Nanobody substitutions against the PriA helicase

A phenylalanine on a helix near the target's C-terminus is the landmark of this site, a large hydrophobic ring with leucines and alanines on the turns leading up to it. The target is a sequence from the bacterial replication restart DNA helicase PriA, possibly a single domain, and the binder is a 118-residue nanobody. All structures and outcomes here are computational, predicted by a model rather than measured in an assay.

Target sequence: MATSLHCFNCNKELTFPGNVGRRDECPHCRSDVHVCKNCEHYDVKVYNECRETQADVVREKDRANFCDYFTPRKGANSAEDKKAALRAAAEALFKKK

Starting nanobody: QVQLVETGGGLVQAGGSLRLSCATSGFNIKYNMMGWYRQAPGKERELVASIDEDGDTRYADSVKGRFTISRDNAKNTISLEMNSLKPDDTAVYYCNIIYPYGTEPDNWGQGTQVTVSS

Numbering is sequential along each chain and follows no antibody scheme. The landmark is target F94, which the starting nanobody surrounds with L47, S50, R58 and A60. Binder M33 rests against target L86, and binder D54 pairs with target K83. Each mutant is built on the best design so far, called the reference, and compared with it. Substitutions are always in the binder.

P to A at position 100, in CDR3, likely ties with the reference on binding. The proline lies against target A85 and L86, and the alanine touches the same residues, although the pose shifts. A small nonpolar side chain seems to be enough here, with or without the proline ring. The starting design remains the reference.

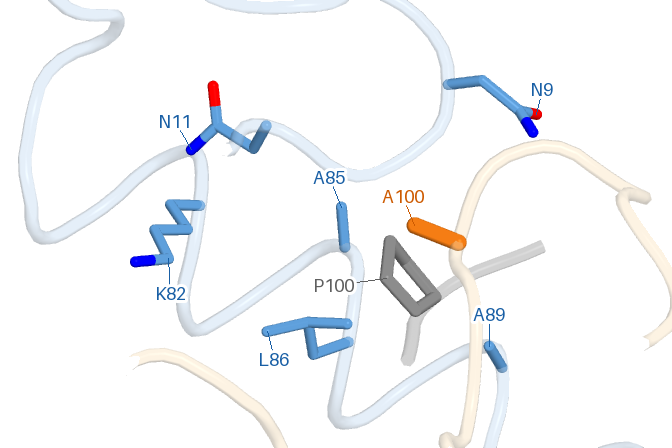
P to A at position 100 near target A85 and L86, with the old side chain gray, the new one orange and target residues blue. Each close-up shows one of several predicted models, with close polar atoms joined by dashes; some don't hold up in repeat predictions, and the text doesn't count them.

According to the prediction, Y to F at position 59, in CDR2, makes the binder no better or worse at holding the target. Either ring only grazes target F94, so the hydroxyl that distinguishes them appears to do little for the interface. The substitution is not kept.

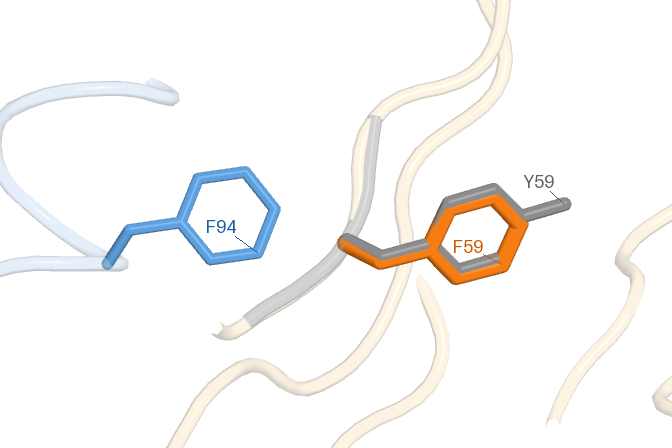
Y to F at position 59 beside target F94, with the old binder laid onto the new pose.

The expected consequence of Y to D at position 101, in CDR3, is strengthened binding. The tyrosine leans on target A85, whereas the aspartate forms a salt bridge with target K45 in a loop. The pose shifts: binder P100 leaves target A85, and CDR1 engages the target's loops. Binder G26 makes a backbone-to-backbone hydrogen bond with target N48, while binder N28 bonds through its own backbone to target E49 and also to the backbone of target R59. The gain plausibly reflects both the charge pair and this new seating. The mutant becomes the reference.

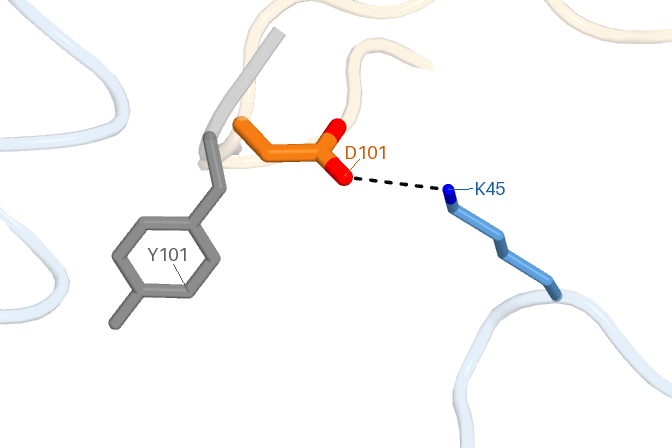
Y to D at position 101 beside target K45, with the old binder laid onto the new pose.

A mutant combining F to L at position 27, Y to A at position 31, I to N at position 98 and P to Q at position 100 likely loses on binding by a wide margin. The model cannot place it reliably, so only the old contacts offer clues. Binder Y31 lies against target K37, E60, K61 and D62, with hydrogen bonds to D62, K82 and the backbone of R59 and K61, and alanine could replace little of that. Binder I98 and P100 meet target L93 and L86, respectively, leucines that are poor partners for polar amides. Binder F27 only brushes target E49. The blame cannot be divided, and the reference stands.

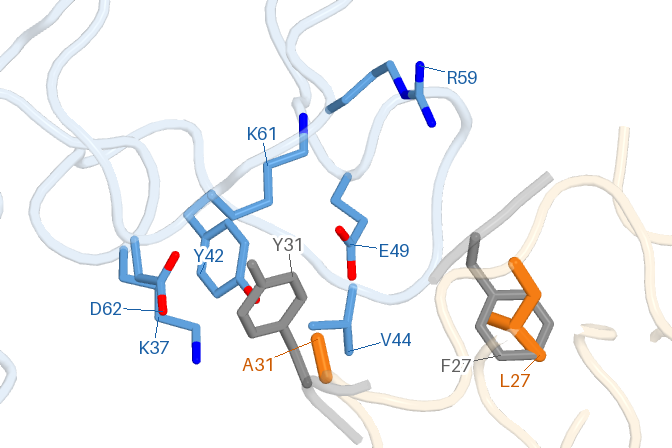
Y to A at position 31 and F to L at position 27, with target K37, E49, R59, K61 and D62 among the residues drawn.

Together, N to H at position 32, E to D at position 53, Y to H at position 59 and D to E at position 101 are predicted to make the binder worse at holding the target. No dependable pose emerges. In the reference, binder E53 forms salt bridges with target K37 and K82, and binder D101 with target K45. Both acid swaps keep the charge but alter its reach, which might disturb those pairs. Binder N32 is in faint contact with target V44 and E49, as is binder Y59 with target F94. No single cause is isolated, and all four are dropped.

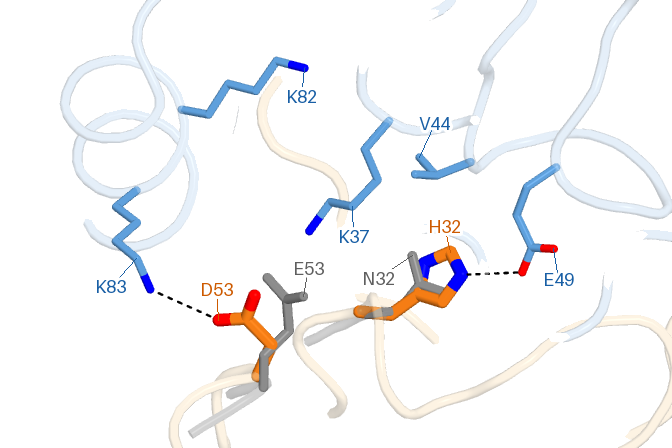
N to H at position 32 and E to D at position 53, near target K37, V44, E49, K82 and K83.

The computed result of F to Y at position 27, in CDR1, is preserved binding. The phenylalanine just reaches target E49, and the tyrosine settles against it more fully. A hydroxyl is chemically at home beside a glutamate, but the closer contact brings no evident benefit. The reference keeps its phenylalanine.

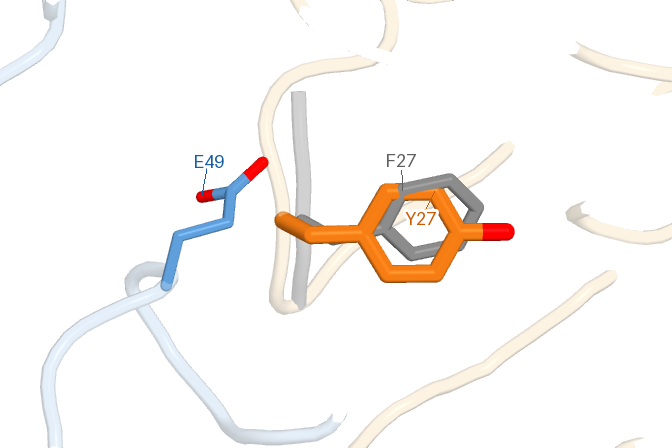
F to Y at position 27 beside target E49.

Against the reference, N to S at position 28 likely ties on binding. The serine keeps the hydrogen bond from the binder's backbone to target E49 but gives up the asparagine's bond to the backbone of target R59. That side-chain bond therefore looks dispensable. The asparagine stays.

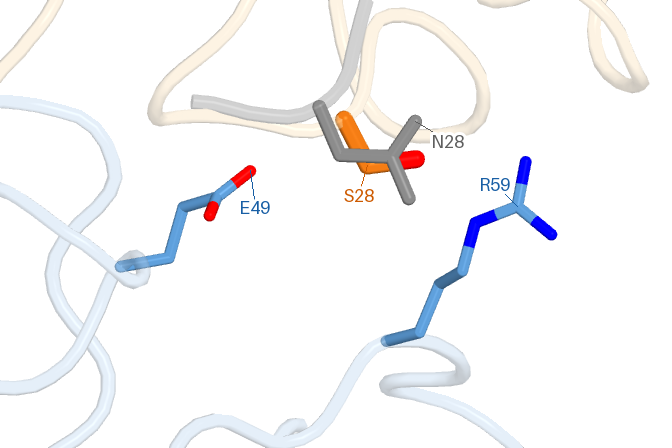
N to S at position 28 near target E49 and R59.

The model predicts that Y to W at position 31, D to A at position 56, Y to F at position 99 and T to Y at position 103 jointly weaken the binder's hold on the target. The mutant's placement is uncertain. Tryptophan is bulkier than binder Y31 and lacks its hydroxyl, so it may fit the polar surroundings of target K61 and D62 poorly. Binder T103 hydrogen-bonds to target K45, which a much longer tyrosine might fail to do. Binder Y99 rests on target V44 and K45, and binder D56 has no lasting target contact. These effects cannot be separated, and none of the substitutions is kept.

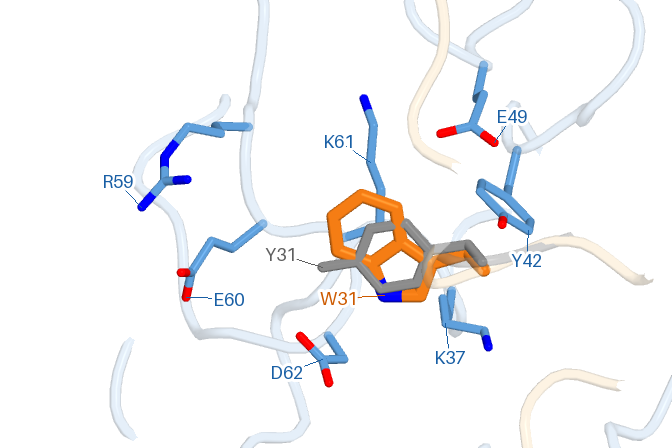
Y to W at position 31, with target K37, Y42, E49 and R59 through D62.

The predicted consequence of F to Y at position 27, N to K at position 32, R to H at position 58 and P to A at position 100 is strengthened binding. Where the asparagine hardly touches the target, binder K32 forms a salt bridge with target E49, lies along target V44 and hydrogen-bonds to its backbone. Binder R58 pairs with target E91 but sits close to the like charge of target R87. Histidine gives up that salt bridge and rests against R87 and F94, probably easing the repulsion. Binder Y27 skims target V44, V46 and E49, and binder A100 touches target A85 and L86. Elsewhere, binder I97 gains contact with target V44 as binder Y99 loses it, and the bond from binder T103 to target K45 lapses.

The substitutions at 27 and 100 each tie when made alone in earlier references, which points toward positions 32 and 58, though neither is tested separately. All four carry forward in the new reference.

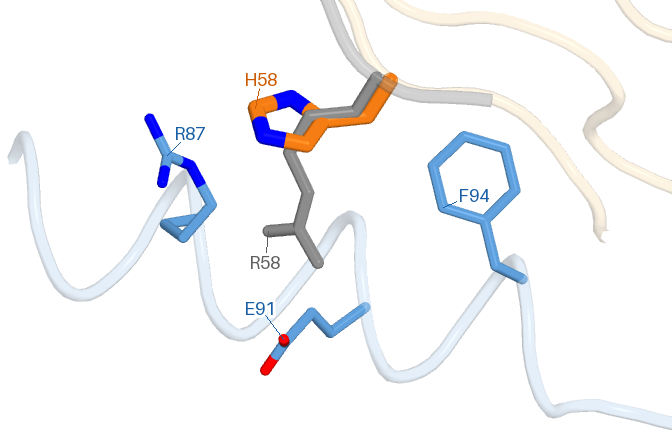
R to H at position 58 among target R87, E91 and F94.

S to R at position 50, in CDR2, likely loses to the reference on binding. The arginine keeps the serine's contact with target F94 and reaches A90, but it brings a positive charge close to target R87. Its neighbors adjust: binder M33 and D56 engage R87, the latter through a salt bridge, while binder H58 leaves R87 and hydrogen-bonds to target E91. Binder K32 loses its bond to the backbone of target V44. Repulsion and that lost bond may outweigh the added contacts. The serine is retained.

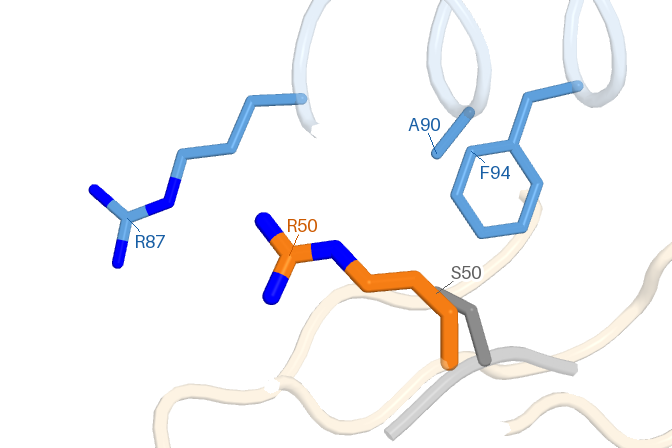
S to R at position 50 near target R87, A90 and F94.

According to the prediction, I to P at position 97, in CDR3, makes the binder far better at holding the target. The isoleucine touches target V44, whereas the proline has no persistent target contact, so its own contacts do not explain the result. The neighboring binder I98, however, now nestles against target A89, A90 and L93, while binder E53 loses its salt bridge to target K37. Proline restricts the backbone and may hold CDR3 in a shape that presents I98 to the hydrophobic face of the helix. This mutant becomes the reference.

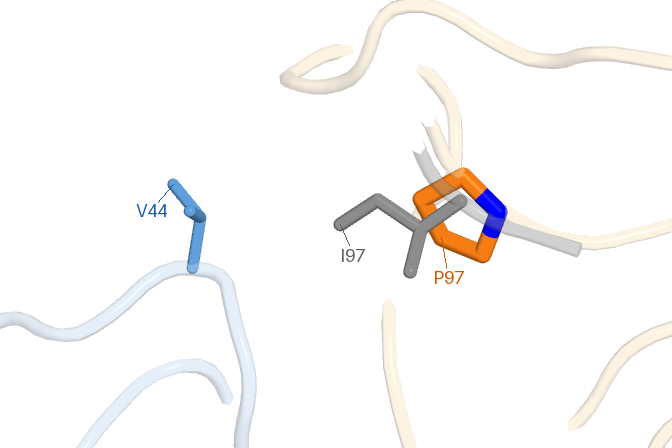
I to P at position 97 near target V44.

The modelled effect of D to Y at position 101 is greatly weakened binding. Restoring the starting residue removes the carboxylate that pairs with target K45, and the model finds no convincing arrangement for the complex. This agrees with the earlier gain from the opposite substitution and suggests that the charge pair helps seat the binder. The aspartate stays.

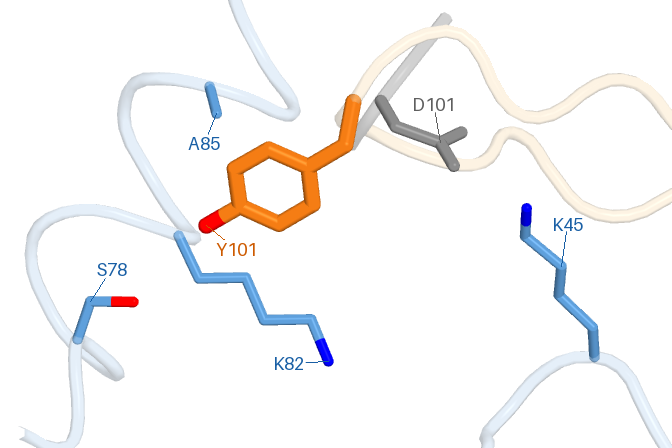
D to Y at position 101 with target K45, S78, K82 and A85, the mutant laid onto the reference pose.

Against the reference, Y to K at position 99, in CDR3, likely loses heavily on binding. The tyrosine in this reference lies against target V44 and K45, and the mutant has no reliable pose. Lysine takes away a broad ring and would put a positive charge next to K45, either of which could be costly. The substitution is discarded.

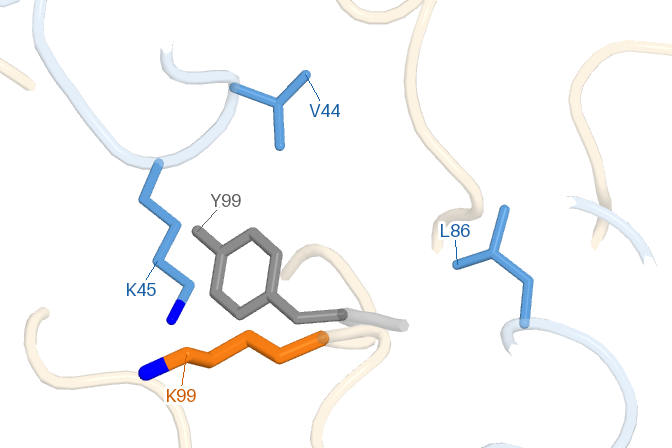
Y to K at position 99 with target V44, K45 and L86, the mutant laid onto the reference pose.

In combination, Y to K at position 27, S to N at position 50, Y to S at position 59 and T to S at position 103 are predicted to leave the binder much worse at holding the target. Again the model cannot settle on a pose. Binder Y27 lightly touches the target loop from V44 to E49, where a lysine might be repelled by K45. Binder S50 sits against target F94, with binder Y59 at its fringe. Binder T103 hydrogen-bonds to target K45 in this reference, as serine could in principle. The contacts identify no clear culprit, and the reference is unchanged.

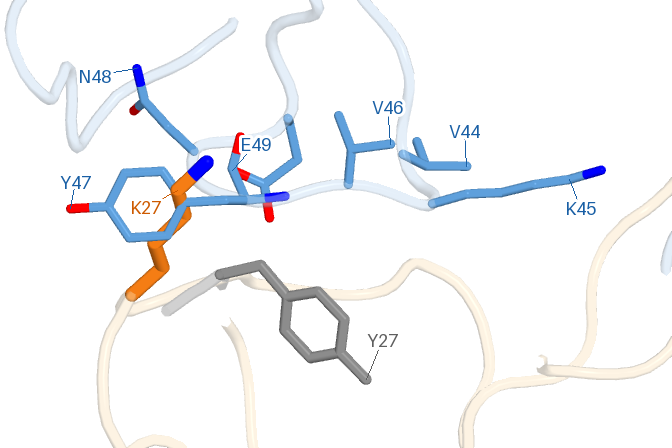
Y to K at position 27 along target V44 through E49, the mutant laid onto the reference pose.

The expected consequence of N to Y at position 28, Y to R at position 31, H to D at position 58 and Y to W at position 99 is sharply weakened binding. Binder R31 gains a salt bridge with target E49 and still touches K61, but lacks the tyrosine's contacts with K37 and E60 and its hydrogen bonds to D62 and the K61 backbone. Binder D58 keeps target F94 and loses R87. Binder Y28 retains the backbone bond to target E49 and leans on R59 instead of bonding to it. Binder W99 still meets target V44 and K45, and binder Y27 draws closer to target K45 and E49. Losing the Y31 network is a plausible cause, but it is not isolated. None of the four is kept.

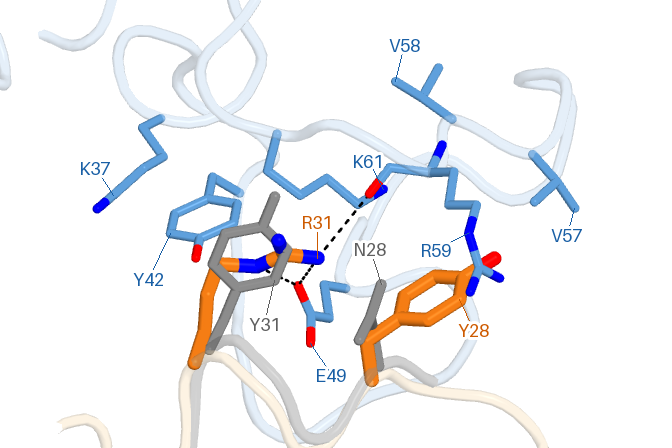
Y to R at position 31 and N to Y at position 28, with target K37, E49, R59 and K61 among the residues drawn.

K to W at position 32, in CDR1, likely loses to the reference on binding by a large margin. The lysine's amine pairs with target E49, and the residue both touches V44 and bonds to its backbone. Tryptophan cannot form the salt bridge and may be too bulky for the space, though without a trustworthy pose this remains an inference. The lysine stays.

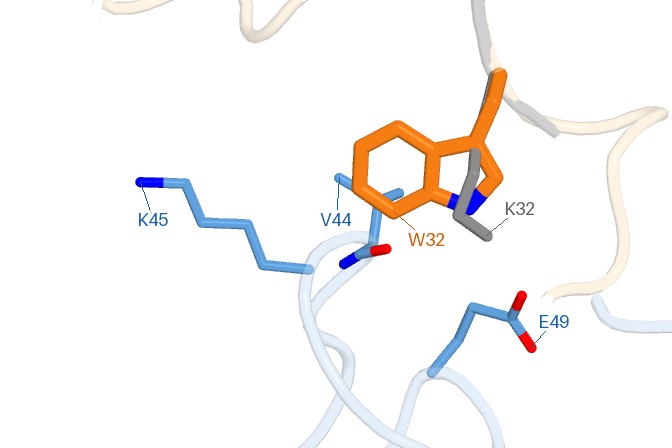
K to W at position 32 with target V44, K45 and E49, the mutant laid onto the reference pose.

The best design overall is the reference established by I to P at position 97. It differs from the start by Y27, K32, H58, P97, A100 and D101, has a confidently modelled interface, and is predicted to bind far better than the starting nanobody.

Final nanobody: QVQLVETGGGLVQAGGSLRLSCATSGYNIKYKMMGWYRQAPGKERELVASIDEDGDTHYADSVKGRFTISRDNAKNTISLEMNSLKPDDTAVYYCNPIYADGTEPDNWGQGTQVTVSS

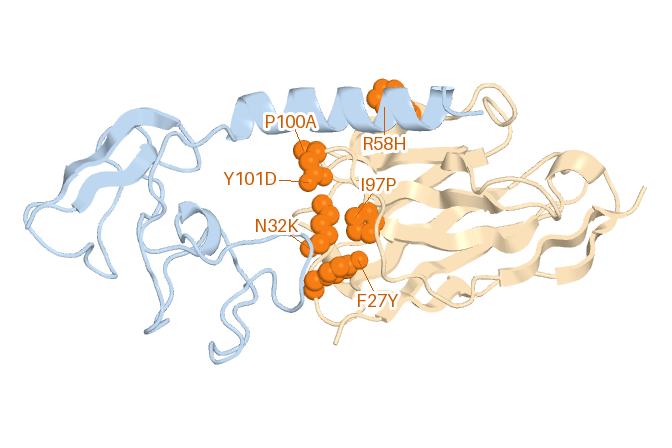
The whole final complex, with the target pale blue, the binder pale orange and the side chains that differ from the start as orange spheres.

The predictions favor a binder that covers the target's helix with mostly nonpolar side chains and meets its loops with matched charges. On the helix, binder L47, S50, H58 and A60 surround target F94, binder I98 covers target A89, A90 and L93, and binder M33 and a small residue at 100 meet target L86. Proline at 97 is favored, apparently for the shape it gives CDR3. At the loops, the model prefers aspartate at 101 for target K45, lysine at 32 for target E49 and V44, and tyrosine at 99 against target V44 and K45. Tyrosine at 31, beside target K61 and D62, also looks worth keeping, although it is only ever replaced alongside other substitutions. Binder K30 and D54 add salt bridges to target E60 and K83.

Conservative substitutions at 27, 28 and 59 make little predicted difference. The predictions argue against added positive charge near target R87 or K45, a bulky aromatic at 32, and replacing the acid at 101 with tyrosine.